Fitting a small binder to an open face of adenine phosphoribosyltransferase

An exposed strand beside a helix poses a mixed chemical problem: backbone groups need hydrogen-bond partners, while nonpolar patches lie among charged side chains. Such a site was the subject here, on the adenine phosphoribosyltransferase of Naumannella halotolerans.

Target sequence: MHETTQSVQIGSWTAELPVIPISDTRAITLLMTIDHGVRFIETVGAELAERFRDDRIDIVATAATLGIPLAVEVSRALGLDDYLVLQKSRKVHLKDALRATLTSITSHGKQELMLDRARLDAVRGRRVLFVDDVISTGSSAVAALDLLHSAGGDVVGAGFLLQEEDAGADEVQARGVRLVTLGRISLREL

Starting binder: EKRNYTVKRSLFFLEDEEDPPVEYFLTLYFNHAETGKFLYRIVVTFKLPKDTSEEKVEKIADEIEEKVVEVIEEEIEELIEELEQ

Structure prediction before any mutation:
């Protein structure tokens, strides 16, 4: 059985993305940023960064893991040397007695979103751009925005390569955050 | 009591085994009730003993939220008036 793909426009880049059945009647189009090479992420990262060039961004933040290459390239394009990665699970080093984390008290399922205490100064009082690969329901994005706001950051924008649904976008904008997406995908019926 | 805004909240904590008590961060977002448009955000911090139950933490957060709303309601109403002009 061969794999089905779909051409999807992401900014100026046309990507061939696998289409994965999730039920007998539905399929999703999957973007794995790590599968498309250096030129892809550099190109779309620079294009996303351009959409925020006038927002006086102090630091770029993303959630682990597929957003990290994007955060690096957006930071490079904005002339920023530092960037921030929010962790989605407890790591062994975060459990060490000498580290503190900023985590949600109302755990959602088996995953917490965390920011190392050592990185609070990189956020506090700073203008933050949050970036990630895809926004769909918005639950991951809003958790990140809420964490960054709690840490004292001013999240002025959020940028994504692809948007799947409007609900996530609405939740981001309801937090006073400017949203940019470079392309759209839809849930496919089979 | 009828309000022309809504309140959303998040509650995070800073866990440091070497620096009890636990510090909490309560973020409140105020949005226009009909349009959902963002009006205001505030972050309130407070500290509680490490052994404070989640139930008690949530109850204290509720009390703090009520106090904050009481204090800033007039300013929120002014923002709404500016938005509706």
């Amino acid at each position: 059985m061969h794999e089905t793909t779909q051409s999807v426009q992401i900014g100026s880049w046309t990507a061939e993305l696998p289409v994965i059945p999730i039920s007998d009647t539905r399929a999703i189009t999957l973007l794995m940023t790590i599968d498309h090479g250096v030129r892809f992420i550099e190109t779309v990262g620079a294009e996303l960064a351009e959409r925020f060039r006038d927002d006086r961004i102090d630091i770029v933040a993303t959630a682990a893991t597929l957003g990290i290459p994007l955060a690096v390239e957006v930071s490079r394009a904005l002339g920023l040397d530092d960037y921030l990665v929010l962790q989605k699970s407890r790591k062994v080093h975060l459990k060490d007695a000498l580290r503190a984390t900023l985590t949600s008290i109302t755990s959602h399922g088996k995953q917490e979103l965390m920011l190392d205490r050592a990185r609070l100064d990189a956020v506090r009082g700073r203008r933050v751009l949050f970036v990630d690969d895809v926004i769909s329901t918005g639950s991951s994005a809003v958790a990140a925005l809420d964490l960054l706001h709690s840490a004292g950051g001013d999240v002025v924008g959020a940028g994504f390569l692809l948007q799947e649904e409007d609900a996530g976008a609405d939740e981001v904008q309801a937090r006073g955050v400017r949203l940019v997406t470079l392309g759209r995908i839809s849930l496919r019926e089979l | 009591e009828k309000r022309n805004y809504t309140v959303k909240r998040s509650l995070f904590f800073l866990e440091d085994e070497e620096d009890p008590p636990v510090e909490y961060f309560l973020t409140l977002y105020f949005n226009h009730a009909e349009t959902g448009k963002f009006l205001y955000r505030i972050v309130v911090t407070f500290k509680l003993p490490k052994d404070t139950s989640e139930e008690k933490v949530e109850k204290i957060a509720d009390e703090i939220e009520e106090k904050v709303v009481e204090v800033i309601e007039e300013e929120i109403e002014e923002l709404i008036e500016e938005l509706e002009q």

The binder had 85 residues, so all higher residue numbers below belong to the target, and all mutations to the binder. Every structure and binding change was computed, and none was measured. Each variant was compared with the parent sequence, the best design up to that point.

The first variant was S10A/F13P/L14M/E18D. S10 had touched target D146, F13 had paired with the T103 backbone, L14 had met A100, T101 and R117, and E18 had met L98. Predicted affinity was close to the parent's. The pose shifted and backbone bonds to T103 and I105 disappeared, while M14 reached L98, R99 and L120, perhaps in compensation.

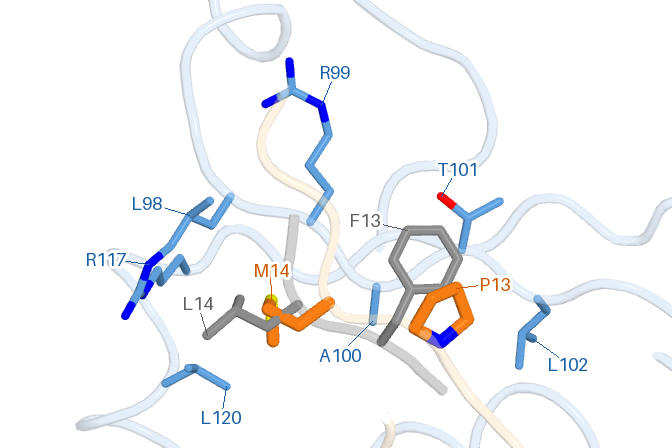
L14M and F13P near target L98, R99 and L120, with old side chains gray, new ones orange and target residues blue. Only one of the repeated predictions is pictured each time, with dashes for its possible hydrogen bonds; the text counts only contacts that most of the models share.

In F12A/F13Y/L14M/E54D, the large F12 had lain between the target's strand (L102 to S104) and helix (D146, L147, S150). F13 and L14 had lined that strand, and E54 had grazed I105. The mutations raised predicted binding, and this became the parent sequence. A12 met A100, Y13 bonded to the R99 backbone and to E112, and M14 contacted L98, R117 and L120. The smaller A12 may have let the strand settle differently, although no mutation was isolated.

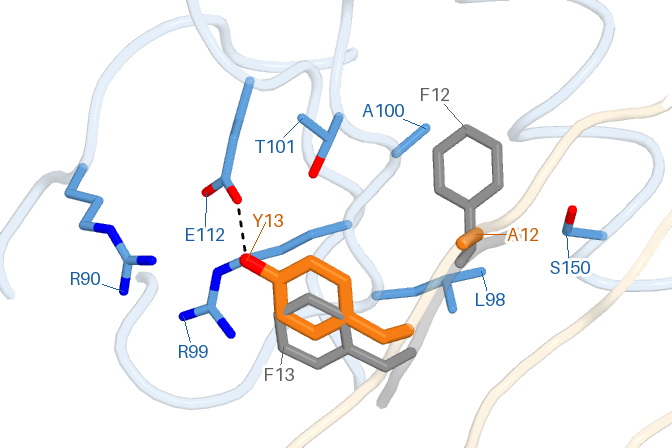
F12A and F13Y near target R99, A100 and E112.

K8F/Y13F/R41K replaced a lysine with little contact, the tyrosine bonded to target E112, and an arginine that lay against H149 and formed a salt bridge with D154. Computed affinity held steady. F8 met A174 and R175, F13 paired with T103, and K41 kept only H149. New packing possibly offset the lost polar bonds.

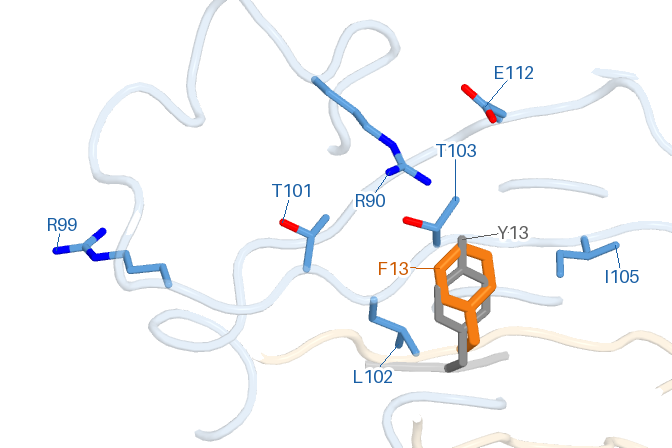
Y13F near target R99, T103 and E112.

M14K/F25Q/F38T altered the methionine beside target L98, R117 and L120, and the rings covering L98 and S150 (F25) and A174 to G176 (F38). It greatly weakened modelled binding. No reliable pose emerged, plausibly because nonpolar packing was lost at several places and a lysine would face R117.

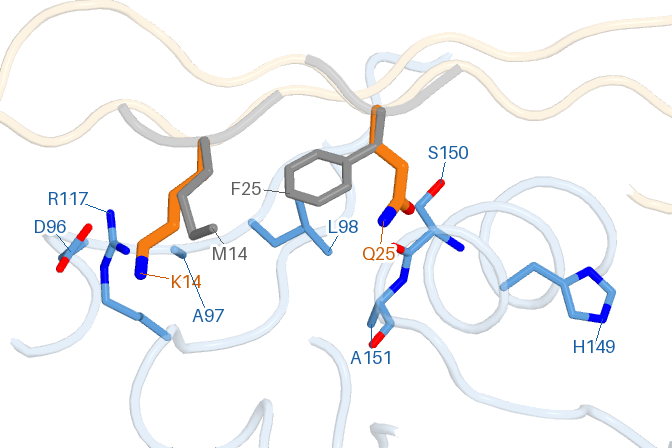
M14K and F25Q laid onto the parent's pose, near target L98, R117 and S150.

In N4P/S10A/Y13R/E17P, S10 had hydrogen-bonded to target D146 and Y13 to R99 and E112, while N4 and E17 had no lasting contacts. The predicted outcome was essentially no change. A10 still touched D146, P17 met L98, and R13 paired with T103. Since that pairing used backbone atoms, it could presumably accommodate quite different side chains.

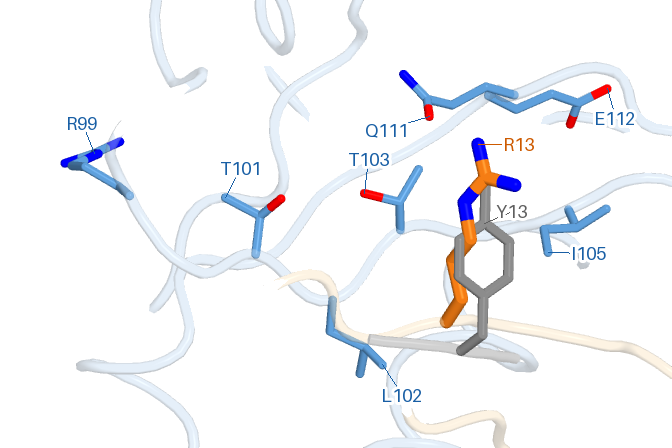
Y13R near target T103, I105 and E112.

D16L/Y29N/R41N changed an aspartate near the like-charged target D96, the arginine bridging to D154, and Y29, which had bonded to D146 and H149 and leaned on R175. Estimated affinity was far below the parent's. The model could not place the binder confidently; the asparagines were probably too short to replace the helix contacts.

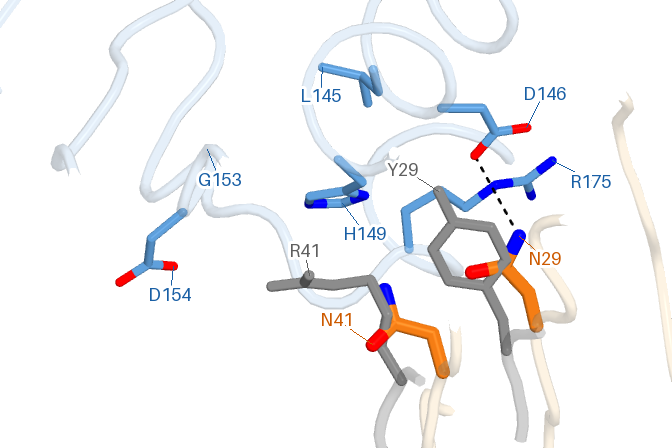
Y29N and R41N near target D146, H149 and D154.

K8E/M14E/F38Q changed the peripheral K8, along with M14 beside target L120 and F38 over A174 to G176. Here predicted binding dropped sharply. With no dependable pose, the cause was uncertain, but both ends of the interface had lost a nonpolar side chain.

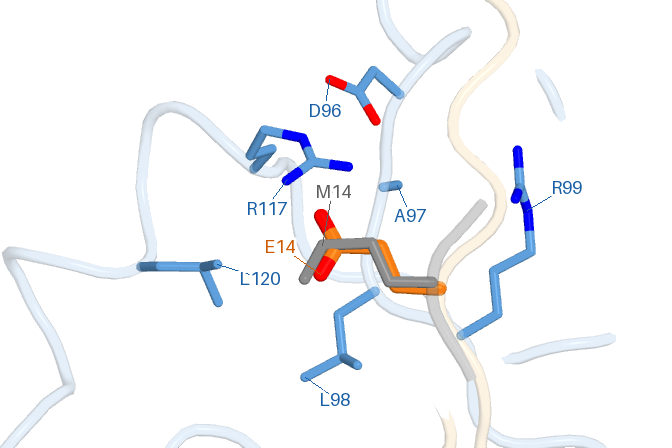
M14E laid onto the parent's pose, near target L98, R117 and L120.

Y13W/E15K/R41A replaced the tyrosine bonded to target E112 and the residues forming salt bridges with R99 (E15) and D154 (R41). Computed affinity declined. W13 kept the backbone bond to R99, but K15 made only glancing contacts and A41 no steady ones. The missing charge pairs were a likely cost.

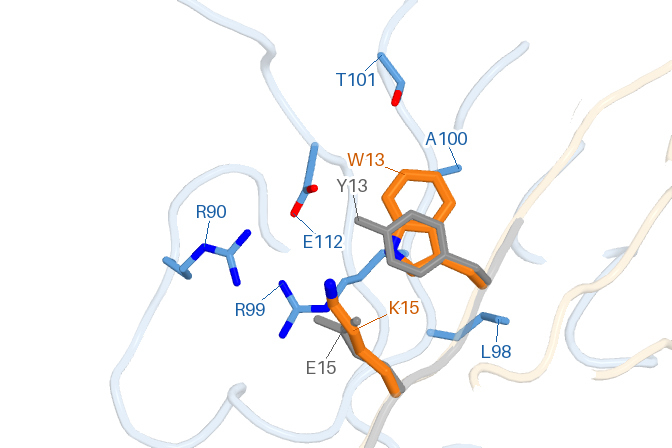
Y13W and E15K near target R99, A100 and E112.

In N4P/S10A/F25I/D51G, S10 had bonded to target D146 and F25 had touched L98 and S150; the other two lay off the interface. The mutations left predicted binding about unchanged. A10 stayed against D146 and I25 met L102 and S150, suggesting that neither the hydroxyl nor the ring was essential.

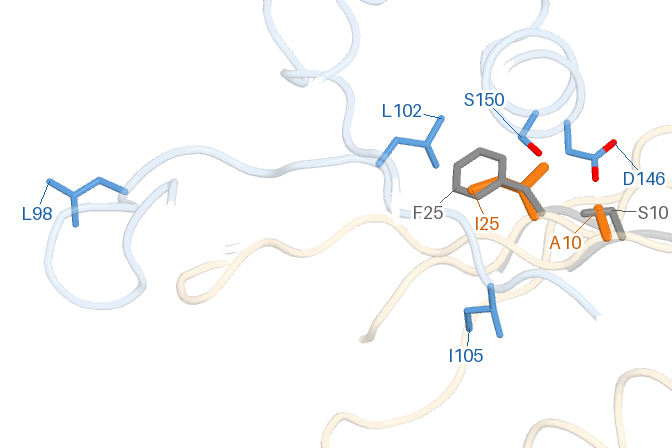
F25I and S10A near target L102, D146 and S150.

A12D/Y13G/D16Y/R41T altered residues that had lain by target A100, R99, D96 and H149, respectively. The computed outcome was a large loss. No trustworthy pose remained. Aspartate and glycine both favor strands poorly and may have unsettled the pairing edge, while threonine was unlikely to reach D154.

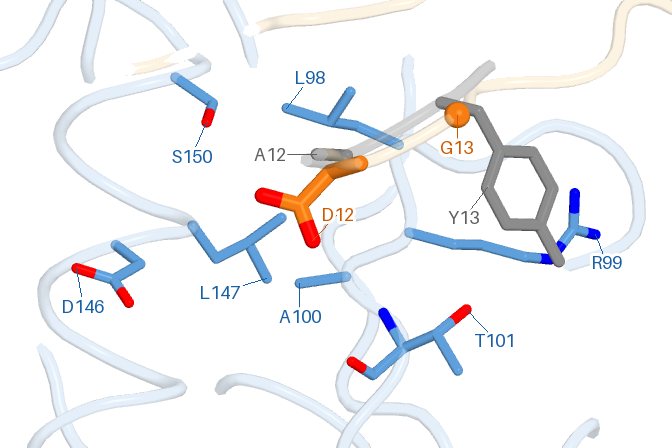
Y13G and A12D laid onto the parent's pose, near target R99 and A100.

M14L/F38H/V43S changed M14 beside target L98, R117 and L120, F38 over A174 to G176, and V43, which had brushed H149 and S150. Estimated affinity was lower than the parent's. L14 and H38 both stayed well engaged, H38 adding a bond to the A174 backbone, but binder T27 lost its bond to S150. These contacts did not clearly explain the decline.

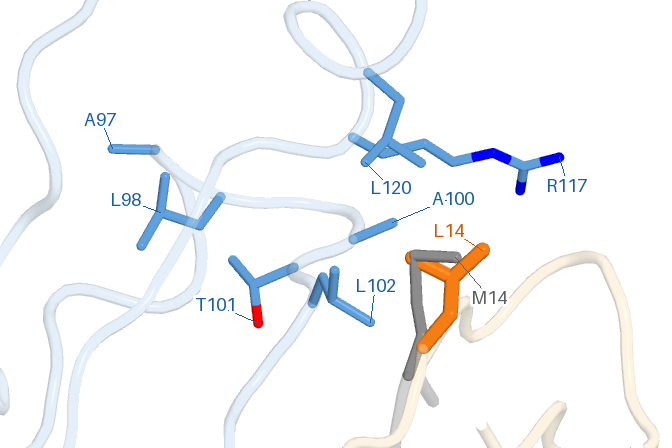
M14L near target L102, R117 and L120.

E17V/F38L/R41E/V43I replaced the unengaged E17, the ring over target A174 to G176, the arginine paired with D154, and the valine near H149. Here modelled binding fell steeply. V17 met K95 and I43 met H149, but L38 kept only G176, E41 hardly made contact, and the bonds from T27 to S150 and Y29 to H149 vanished. Reversing the charge near D154 probably contributed.

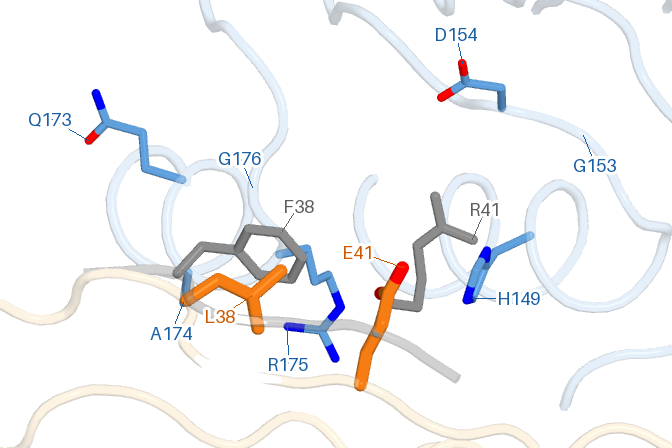
F38L and R41E near target H149, D154 and G176.

In L11A/Y13L/M14E/D16N, L11 had skimmed target A100 and T101, Y13 had bonded to R99 and E112, M14 had reached L120, and D16 had sat near D96. Predicted affinity declined. A11 and L13 paired with the I105 and T103 backbones, and E14 formed a salt bridge with R117. These gains apparently did not repay the lost contacts, including methionine's packing on L98 and L120.

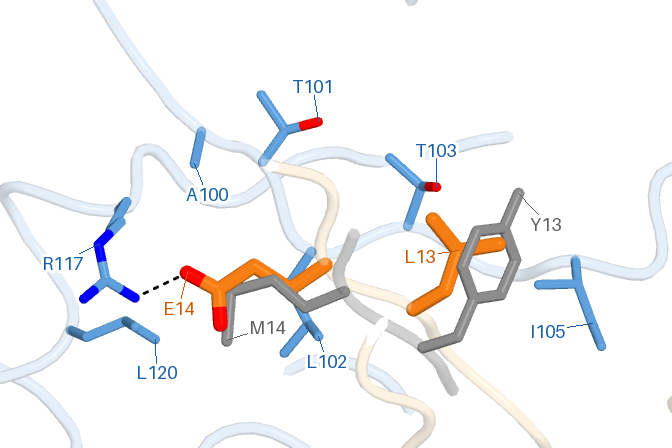
M14E and Y13L near target I105, R117 and L120.

E15D/E17T/Y29H changed the glutamate paired with target R99, the free E17, and the tyrosine bonded to D146 and H149. It weakened computed binding. D15 lost steady contact, H29 touched only R175, and R41 traded D154 for the R175 backbone. The shorter side chains at 15 and 29 seemed unable to reach their former partners.

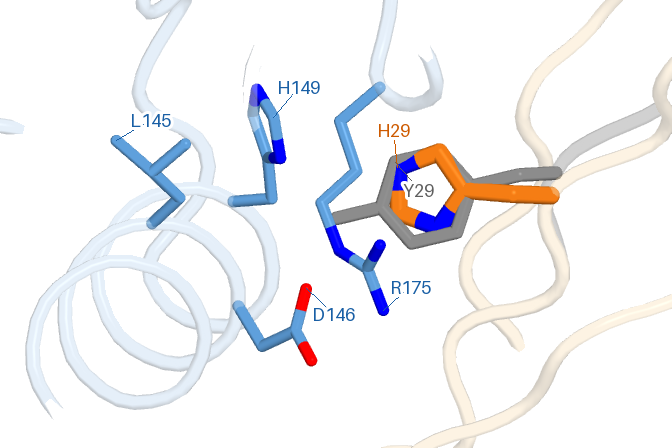
Y29H near target D146, H149 and R175.

M14Q/E15Y/Y29Q/R41N replaced residues that had engaged target L120, R99, D146 and D154, respectively, among others. The predicted outcome was a severe loss. The binder's placement became uncertain, probably because its strand and helix contacts were disrupted together.

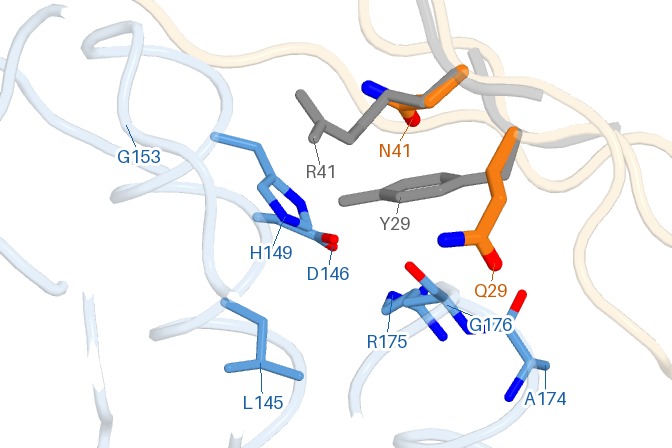
Y29Q and R41N laid onto the parent's pose, near target D146, H149 and R175.

In F25I/T27V/Y40K, F25 had touched target L98 and S150, T27 had hydrogen-bonded to S150, and Y40 had no stable contact. Estimated affinity was higher than the parent's, and this became the new parent sequence. I25 touched S150, V27 rested against H149 and S150, M14 gained L102, and K40 stayed clear. Because F25I had appeared in a neutral variant, the nonpolar V27 was a plausible contributor, though it was never isolated. In this parent, L11 and Y13 paired with I105 and T103.

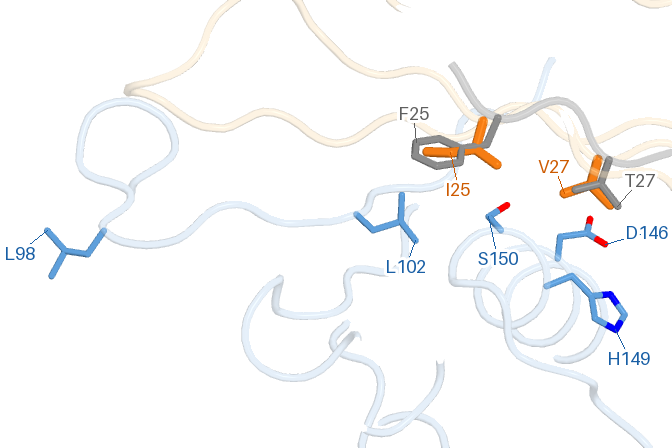
T27V and F25I near target H149 and S150.

K8R/S10L/E15L changed the serine against target D146 and residues with only faint contacts near E171 (K8) and T101 (E15). Here predicted binding fell. R8 formed a salt bridge with E171 but approached the like-charged R175, and the pose shifted, breaking the backbone bonds to I105 and T103. The bulkier L10, still against D146, may have displaced the strand.

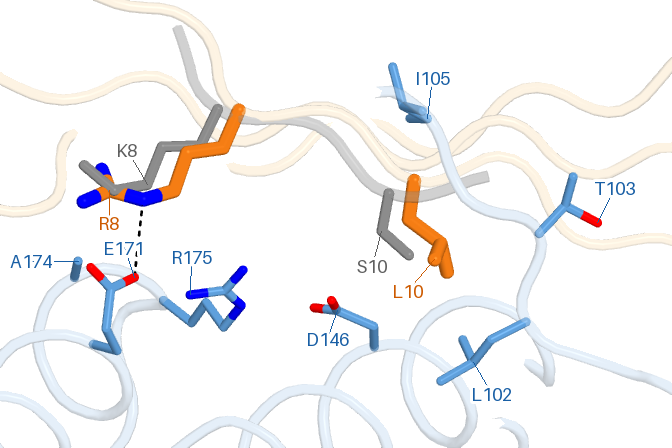
S10L and K8R near target D146, E171 and R175.

S10N/L11M/M14R/R41E altered S10 by target D146, L11 paired with I105, M14 against T101, L102, R117 and L120, and R41, bonded to H149 and D154. Computed affinity declined greatly. No convincing pose was found, consistent with likely repulsion between R14 and R117 and between E41 and D154.

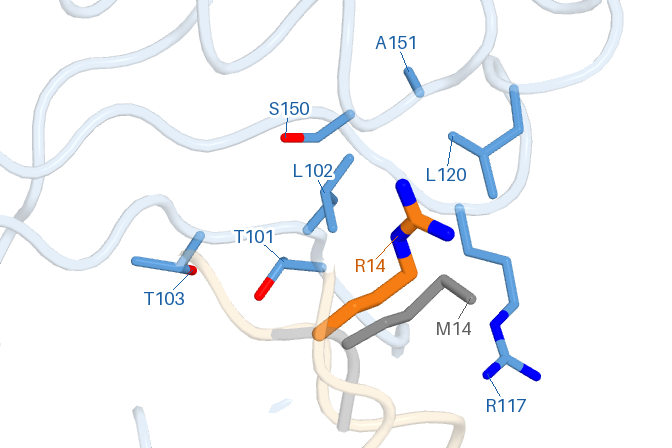
M14R laid onto the parent's pose, near target L102, R117 and L120.

The best design overall carried F12A/F13Y/L14M/E54D and F25I/T27V/Y40K. It had a confidently modelled interface and was predicted to bind better than the starting binder.

Final binder: EKRNYTVKRSLAYMEDEEDPPVEYILVLYFNHAETGKFLKRIVVTFKLPKDTSDEKVEKIADEIEEKVVEVIEEEIEELIEELEQ

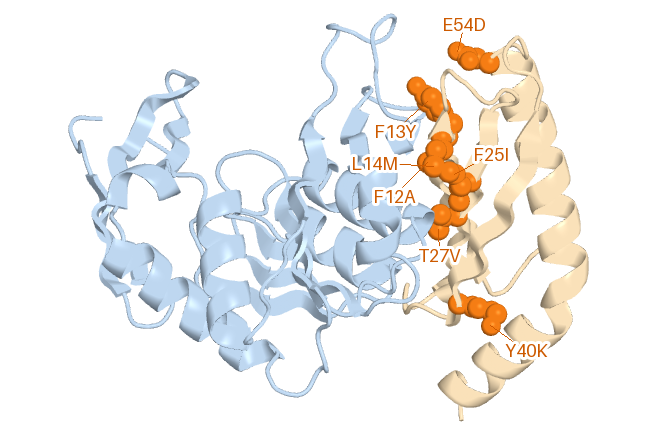
The final complex, with the target pale blue, the binder pale orange and the changed side chains as orange spheres.

The predictions favored a binder that paired with the target's strand and covered the neighboring helices, although mutations always came in groups, so single-position preferences remained inferences. Along the strand, binder positions 11 and 13 supplied backbone bonds to I105 and T103. Small residues suited 10 and 12, and methionine suited 14, against L102, R117 and L120, with D16 nearby pairing with R117. On the helical side, the model favored branched nonpolar residues at 25 and 27 over S150 and H149, tyrosine at 29 for D146 and H149, N31 bonded to the A174 backbone, phenylalanine at 38 over A174 to G176, and a long positive side chain at 41 by H149 and D154. The changes to avoid, each seen only in variants predicted to bind worse, were polar or charged residues at 14, larger ones at 10, replacement of Y29 or F38, and short or acidic residues at 41.